Interviewer: What is the target?

Designer: Ribosomal protein S10 from Nitzschia, possibly just one domain of it. The binder is an 87-residue miniprotein.

Interviewer: These are the starting sequences.

Target: MNFKKIKIKLEAFEYSALYLSEKKFINTILKNSLILARLSIINLPVEKKIYCVLRSPHTDKDSREHFEMKKHKKIIYIFYKSNLSIINLLQNTDLKPGVSCSIESF

Binder: GKFRFKFDEESDDSFKVTLYREDKPVASLYYNQKDNPYDIEIDDEDYFATALKILLKFLSEFKETKSWEDYLKKAKKLQGKLLEEEQ

Here is the predicted structure of the unmutated complex.
């Protein structure tokens, strides 16, 4: 009987989208009757991104605007018992728009 | 069968909740404020789905608290109530 380990990294500028996507992954696990040994969810520190853009490309080179966006990040670790890999199933999970997802086994 | 909770404050900024059925541990939740993670371990495979749902609901109710200090106060009050409620 072999344990399999999966890491899911989620990133989004809207926390609500990230939270809903997390719940979709959990529901996928529950719906497919996986024998879960451990579920670990880590909320990474918020990454502040600052963008500098010109107000007009043709009128004023010295006129620049700055704005801040907060990038939220979350990692989900799944430890489960199965002879089958569920990576393809997780990759097909319908995520909210604006959510970046990477899935790897280890 | 009935489920019971046990709440343990592991440190000033972490706690553990253990879910029992018929005096046997079936699952546990660990939460640590420093890294803001949670960790759920399933000890009894027969109850994994039910235990996961219960512990996630428990965590969701406590995460909506605005301060860590208030969260810990609610968790300590809930410990006594939940243990009695399962009887």
């Amino acid at each position: 009987m072999n344990f399999k380990k999966i890491k899911i990294k989620l990133e989004a500028f809207e926390y609500s989208a990230l939270y809903l996507s997390e719940k979709k992954f959990i529901n996928t696990i529950l719906k497919n009757s996986l024998i879960l040994a451990r579920l670990s969810i880590i909320n990474l520190p918020v990454e502040k991104k600052i963008y500098c853009v010109l107000r007009s490309p043709h009128t004023d080179k010295d006129s620049r605007e700055h704005f801040e966006m907060k990038k939220h990040k979350k990692i989900i670790y799944i430890f489960y018992k199965s002879n089958l890999s569920i990576i393809n199933l997780l990759q097909n999970t319908d995520l909210k728009p604006g959510v970046s997802c990477s899935i790897e086994s280890f | 069968g009935k489920f019971r909770f046990k709440f343990d404050e592991e440190s000033d900024d972490s706690f553990k909740v253990t879910l029992y059925r018929e005096d046997k541990p079936v699952a546990s939740l660990y939460y640590n404020q420093k890294d803001n993670p949670y960790d759920i371990e399933i000890d009894d495979e027969d109850y994994f789905a039910t235990a996961l749902k219960i512990l996630l609901k428990f965590l969701s109710e406590f995460k909506e608290t605005k301060s860590w200090e208030d969260y810990l106060k609610k968790a300590k009050k809930l410990q006594g109530k939940l243990l009695e409620e399962e009887q």

Where is the site?

Designer: Along a target strand and the helix beside it. The binder's fourth strand pairs with that strand, with Tyr38, Ile40 and Ile42 making backbone hydrogen bonds to target Ile41, Leu39 and Ala37. The binder's first helix covers target Ile26, Leu30, Leu34 and Leu36. All structures and binding outcomes here are computed, and none has been measured. Each variant mutates the binder and is compared with the working design, the best so far.

Interviewer: How do alanine in place of Tyr38, valine in place of Ile42 and tryptophan in place of Phe48 look for binding?

Designer: Poor; predicted binding deteriorates. Originally, Tyr38 hydrogen-bonds to target Glu22, Ile42 rests against target Leu36 and Ala37, and Phe48 against target Leu34 and Leu36. The variant has no reliable placement, so I can't single out a mutation. The starting design stays.

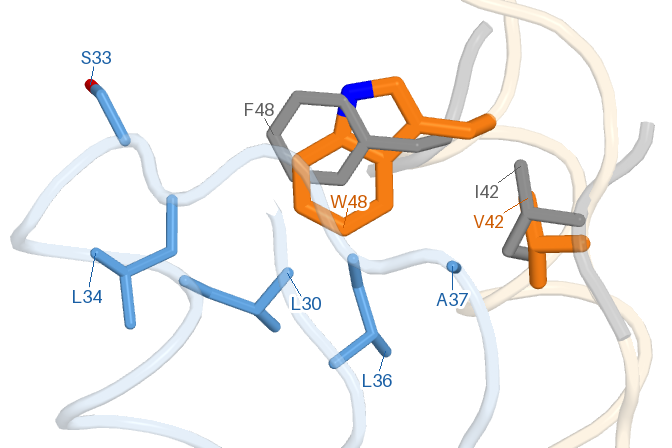
Tryptophan 48 and valine 42, laid onto the earlier pose near target Leu34, Leu36 and Ala37, with old side chains gray, new ones orange and target residues blue. The close-ups each come from a single predicted structure, whose polar contacts are dashed; the discussion ignores those that don't recur across predictions.

Interviewer: Any binding benefit from aspartate in place of Asn36?

Designer: Yes, a predicted benefit. On the fourth strand, Asn36 only grazes target Ile41, Ile42 and Asn43. Aspartate hydrogen-bonds to target Asn43 through both backbone and side chain, which probably secures this end of the strand. Binder Glu41 also settles against target Arg38. This becomes the working design.

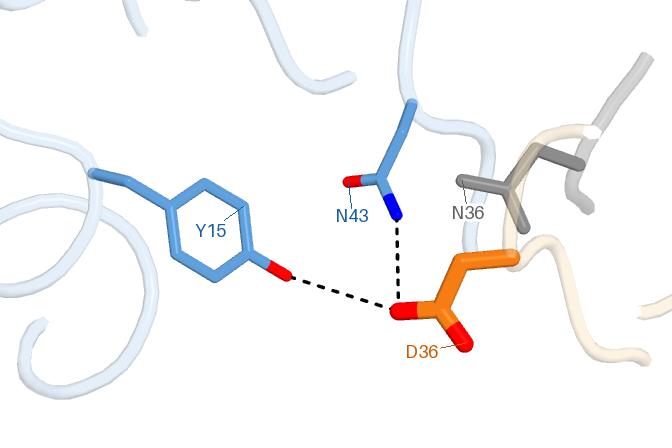
Aspartate in place of Asn36, with target Tyr15 and Asn43.

Interviewer: Does asparagine in place of Ile42 weaken or strengthen binding?

Designer: It weakens it, in the prediction. Asparagine keeps the strand pairing and the contacts with target Leu36 and Ala37. It even adds a hydrogen bond to that leucine's backbone, while binder Glu41 gains a salt bridge to target Arg38. I infer that these don't repay putting a polar amide on a greasy patch. Ile42 stays.

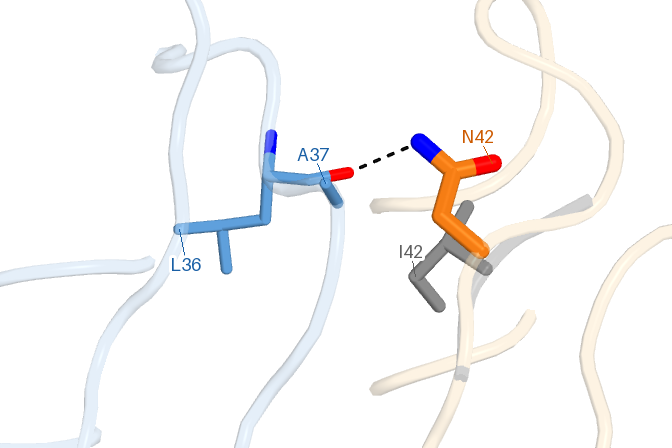
Asparagine in place of Ile42, with target Leu36 and Ala37.

Interviewer: Would you expect aspartate in place of Phe48 to destabilise the complex?

Designer: No, the complex is likely stabilised. Phe48, in the first helix, lies against target Ser33, Leu34 and Leu36. Aspartate touches only target Leu36, but hydrogen-bonds to its backbone. Satisfying an exposed strand edge may be worth more here than the ring's coverage. The mutation is kept, although binder Asp36 loses its side-chain bond to target Asn43.

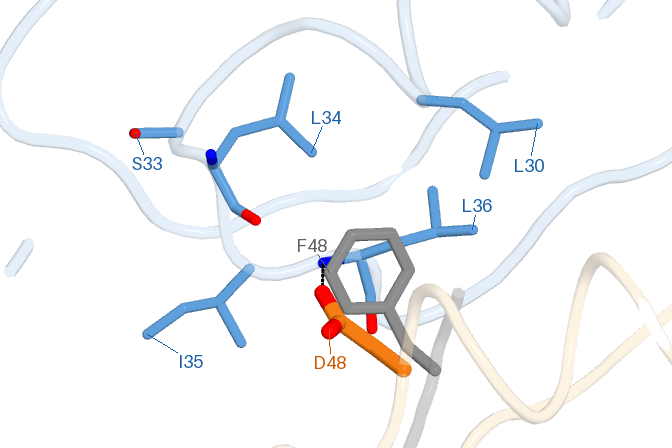
Aspartate in place of Phe48, with target Leu30 and Ser33 through Leu36.

Interviewer: How does tyrosine in place of Ile42 look?

Designer: Very poor; predicted binding deteriorates sharply, with no dependable pose. The ring may be too large for the space isoleucine fills against target Leu36 and Ala37. We keep isoleucine.

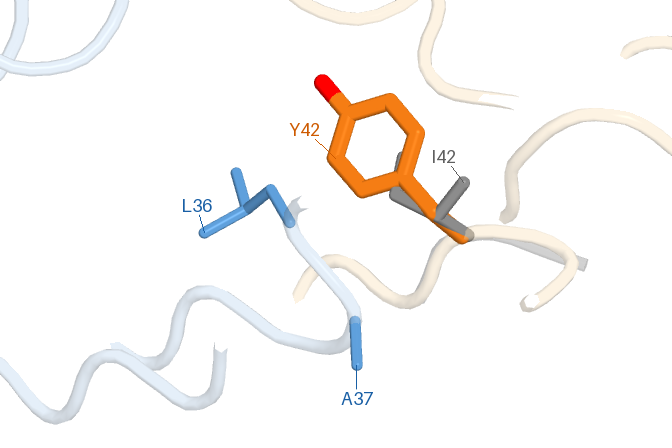
Tyrosine in place of Ile42, with target Leu36 and Ala37.

Interviewer: Any benefit from histidine in place of Tyr38 with aspartate in place of Ser60?

Designer: None. The pair is a large predicted liability and is dropped. Tyr38 touches target Glu22 and Ile41, while Ser60, in the first helix, has no steady partner. The variant's position is too uncertain for contacts to explain the loss.

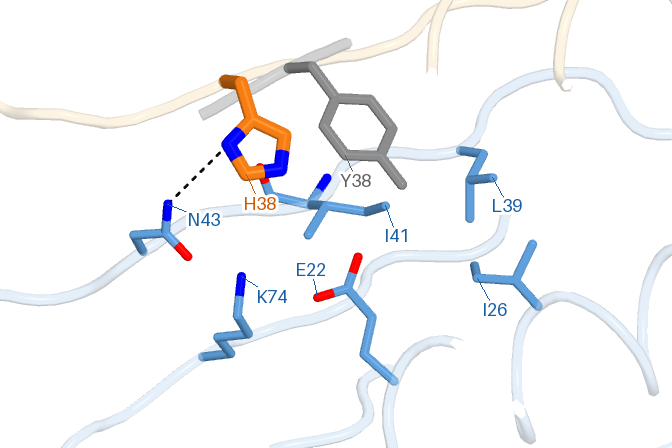
Histidine in place of Tyr38, with target residues including Glu22, Ile26 and Ile41.

Interviewer: Do threonine in place of Asp35, alanine in place of Pro37 and lysine in place of Leu56 weaken or strengthen binding?

Designer: They greatly weaken predicted binding, so none is kept. In the working design, the backbone of loop residue Asp35 bonds to target Asn43, Pro37 skims the target strand, and Leu56 meets target Ile26. A charge against that isoleucine could be costly, but with simultaneous mutations and no trustworthy pose, that is a guess.

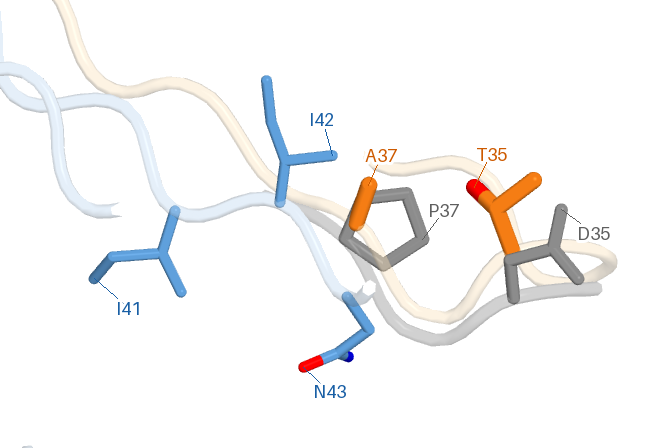
Alanine in place of Pro37 and threonine in place of Asp35, with target Ile41, Ile42 and Asn43.

Interviewer: Would you expect methionine in place of Leu56 to destabilise the complex?

Designer: Yes, it is likely destabilised. Both hydrophobic side chains reach from the first helix to target Ile26, so the contacts don't explain the difference. The working design is unchanged.

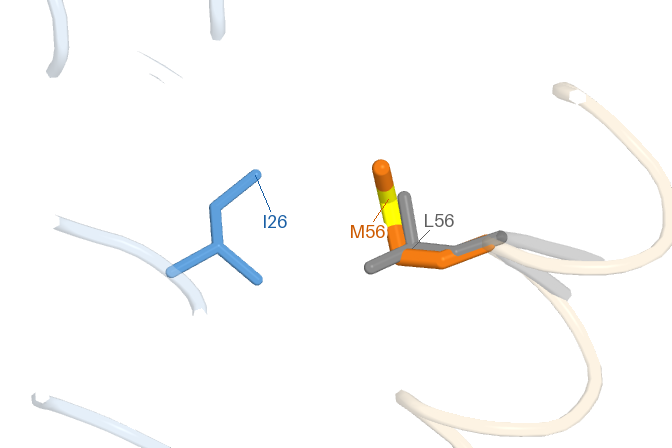
Methionine in place of Leu56, with target Ile26.

Interviewer: How does serine in place of Lys77 look?

Designer: Very poor; modelled binding falls a long way. Neither residue, in the second helix, steadily touches the target. Yet binder Glu45 loses target Ile35, Asp48 loses its bond to target Leu36, and Leu56 loses target Ile26. Only binder Tyr47 gains a contact, with target Ile35. The effect is presumably indirect, perhaps through the binder's fold. Lys77 stays.

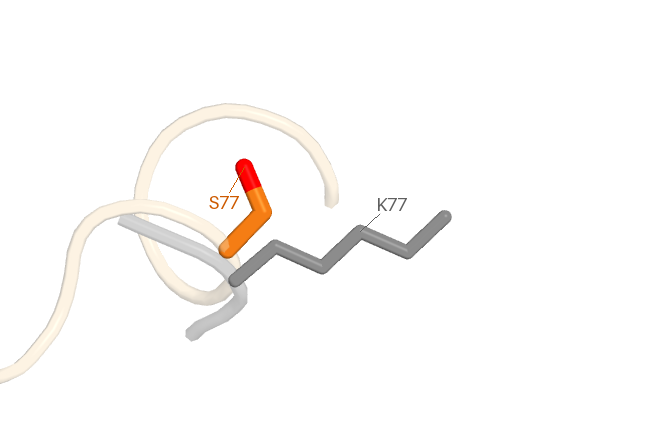
Serine in place of Lys77, with no target residue close enough to draw.

Interviewer: Any benefit from lysine in place of Ala49?

Designer: Yes, predicted binding improves. From the first helix, alanine hardly reaches target Leu30. Lysine lies along target Ile29 and Leu30 and hydrogen-bonds to the backbone of target Asn32 and Leu34. Its long hydrocarbon stem seems to suit the end of the target helix, and its amine the carbonyls of the following loop. It is carried forward.

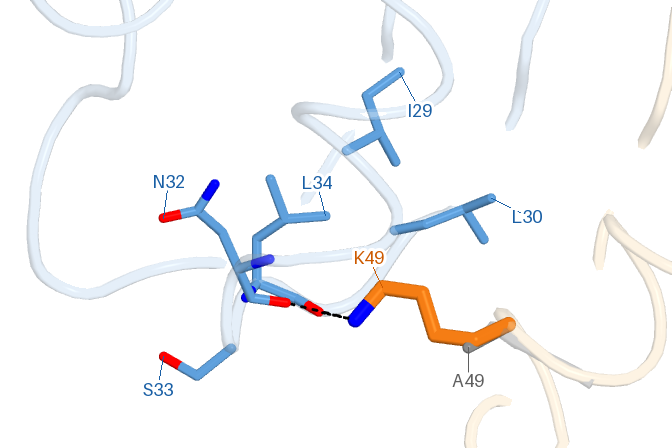
Lysine in place of Ala49, with target Ile29, Leu30, Asn32, Ser33 and Leu34.

Interviewer: Do serine in place of Pro37 and methionine in place of Leu56 weaken or strengthen binding?

Designer: They strengthen it, by prediction, and both are kept. Serine hydrogen-bonds to the backbone of target Asn43, which proline only brushes. Methionine meets target Ile26 as leucine does. Since methionine alone fared worse earlier, serine is the likelier contributor, but it isn't tested alone and the background has changed.

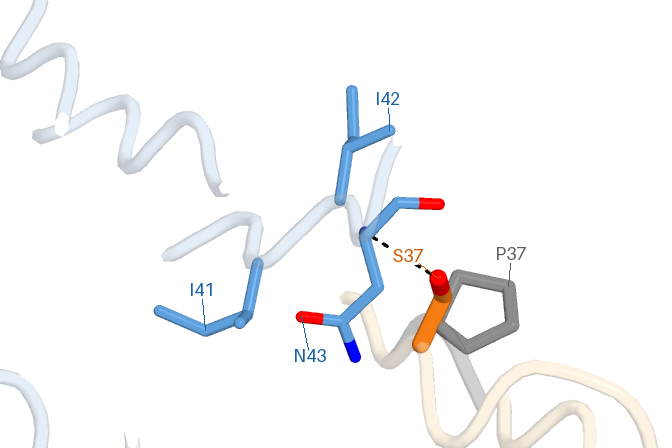
Serine in place of Pro37, with target Ile41, Ile42 and Asn43.

Interviewer: Would you expect aspartate in place of Ser60, by itself, to destabilise the complex?

Designer: No, stability likely stays about the same. Aspartate forms a salt bridge with target Lys23, where serine has no partner, but binder Ser37 loses its bond to target Asn43. The two may cancel. The working design stands.

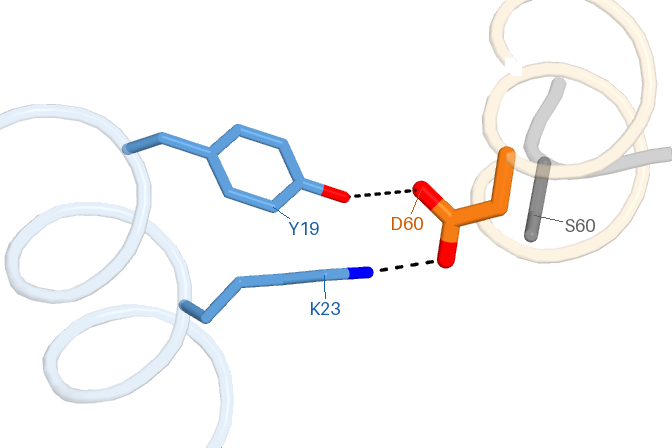
Aspartate in place of Ser60, with target Tyr19 and Lys23.

Interviewer: How do glycine in place of Asp23 and histidine in place of Tyr38 look?

Designer: Poor; computed binding deteriorates. Position 23 is in a loop with no steady target contact either way. Histidine still pairs with target Ile41 but gives up target Glu22. Binder Ser37 and Lys49 lose contacts with target Asn43 and Ile29, while binder Asp36 and Asp39 gain bonds to target Asn43 and Ser40. Either mutation could be responsible, and neither is kept.

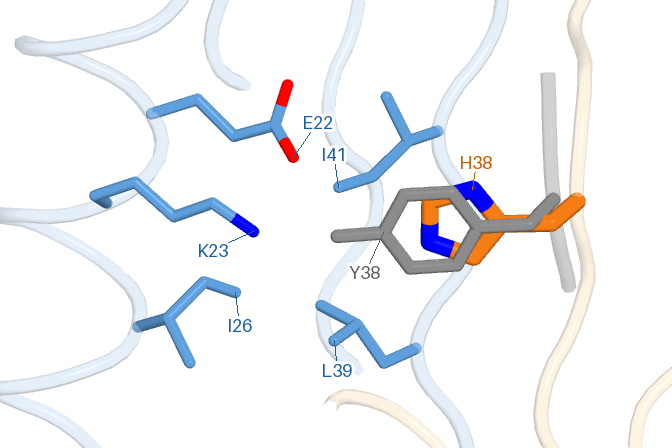
Histidine in place of Tyr38, with target residues including Glu22, Leu39 and Ile41.

Interviewer: Any benefit from aspartate in place of Ser37, isoleucine in place of Tyr38 and valine in place of Ile42?

Designer: None; they are a large predicted liability and are discarded. All alter the pairing strand, at residues that meet target Asn43, Glu22 and Ile41, and Leu36 and Ala37. No convincing pose emerges to show which matters.

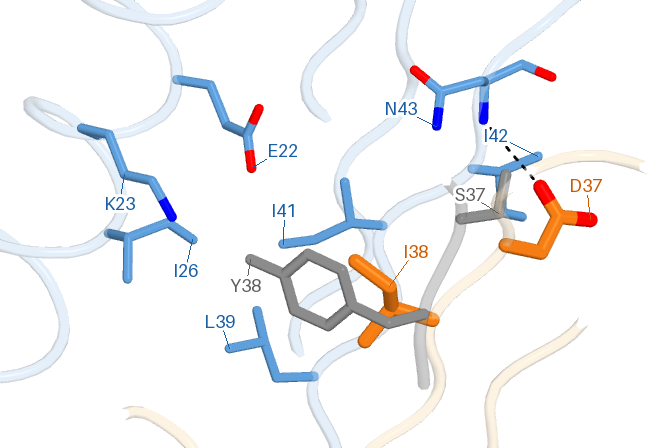
Isoleucine in place of Tyr38 and aspartate in place of Ser37, with target residues including Glu22, Ile41 and Asn43.

Interviewer: Does glutamate in place of Pro25 weaken or strengthen binding?

Designer: It is predicted to weaken it greatly. Neither residue, on the third strand, has a steady target contact. Elsewhere, binder Ser37, Tyr38 and Glu45 lose contacts with target Asn43, Glu22 and Ile35, despite a new salt bridge from binder Asp44 to target Lys81 and a bond from Asp39 to target Ser40. Proline may help shape the sheet, and it stays.

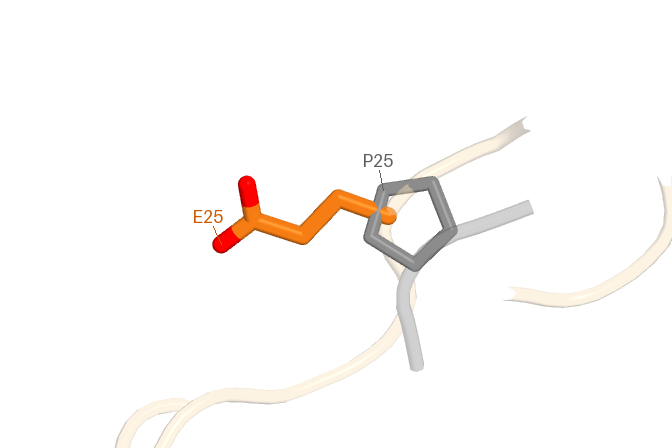
Glutamate in place of Pro25, with no target residue close enough to draw.

Interviewer: Would you expect histidine in place of Tyr38, phenylalanine in place of Leu55 and aspartate in place of Ser60 to destabilise the complex?

Designer: No, it is likely stabilised, and all are kept. Histidine retains only the backbone pairing with target Ile41, losing target Glu22. Asp60 forms a salt bridge with target Lys23, and also touches and hydrogen-bonds to target Tyr19. Binder Asp36 now pairs backbones with target Asn43 and Asp39 bonds to target Ser40, while earlier bonds from binder Asp35 and Asp36 to target Asn43 and Tyr15 go.

Like leucine, Phe55 in the first helix has no steady target contact, though it might adjust the binder's core. The other two mutations fared badly together on an earlier design, so context seems to matter, and no single mutation earns the credit.

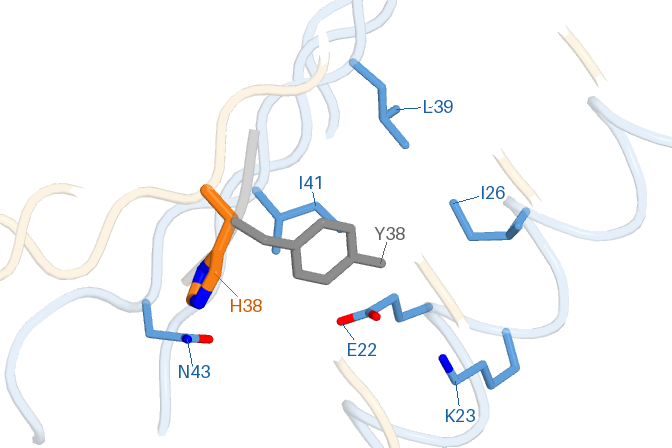
Histidine in place of Tyr38, with target residues including Glu22, Ile41 and Asn43.

Interviewer: Which design is best overall?

Designer: That last variant, with a confidently modelled interface and far better predicted binding than the start. It carries Asp36, Ser37, His38, Asp48, Lys49, Phe55, Met56 and Asp60.

Its sequence is: GKFRFKFDEESDDSFKVTLYREDKPVASLYYNQKDDSHDIEIDDEDYDKTALKIFMKFLDEFKETKSWEDYLKKAKKLQGKLLEEEQ

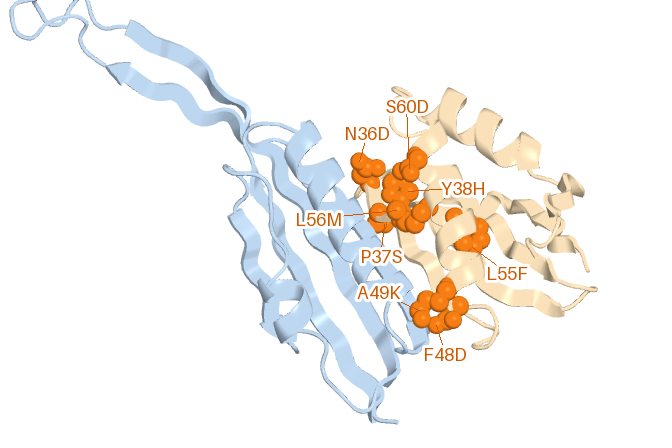
The final complex, with the target pale blue, the binder pale orange and side chains that differ from the start as orange spheres.

Interviewer: What does this target want from a binder?

Designer: The predictions favor a paired strand, with binder positions 36, 38, 40 and 42 bonding to the backbone of target Asn43, Ile41, Leu39 and Ala37. They prefer aspartate at 36 and hydrophobic, modestly sized isoleucine at 42. Alongside, binder Asp39 and Glu45 complement target Arg38 and Lys81.

On the binder's helix, they favor side chains that reach exposed target backbone: aspartate at 48 and lysine at 49. Hydrophobic residues at 52 and 56 cover the patch around target Ile26. Aspartate at 60 suits target Tyr19 and Lys23, but features in a gain only in combination.

They argue against asparagine or tyrosine at 42, and against replacing Pro25 with glutamate or Lys77 with serine, even though neither position steadily touches the target.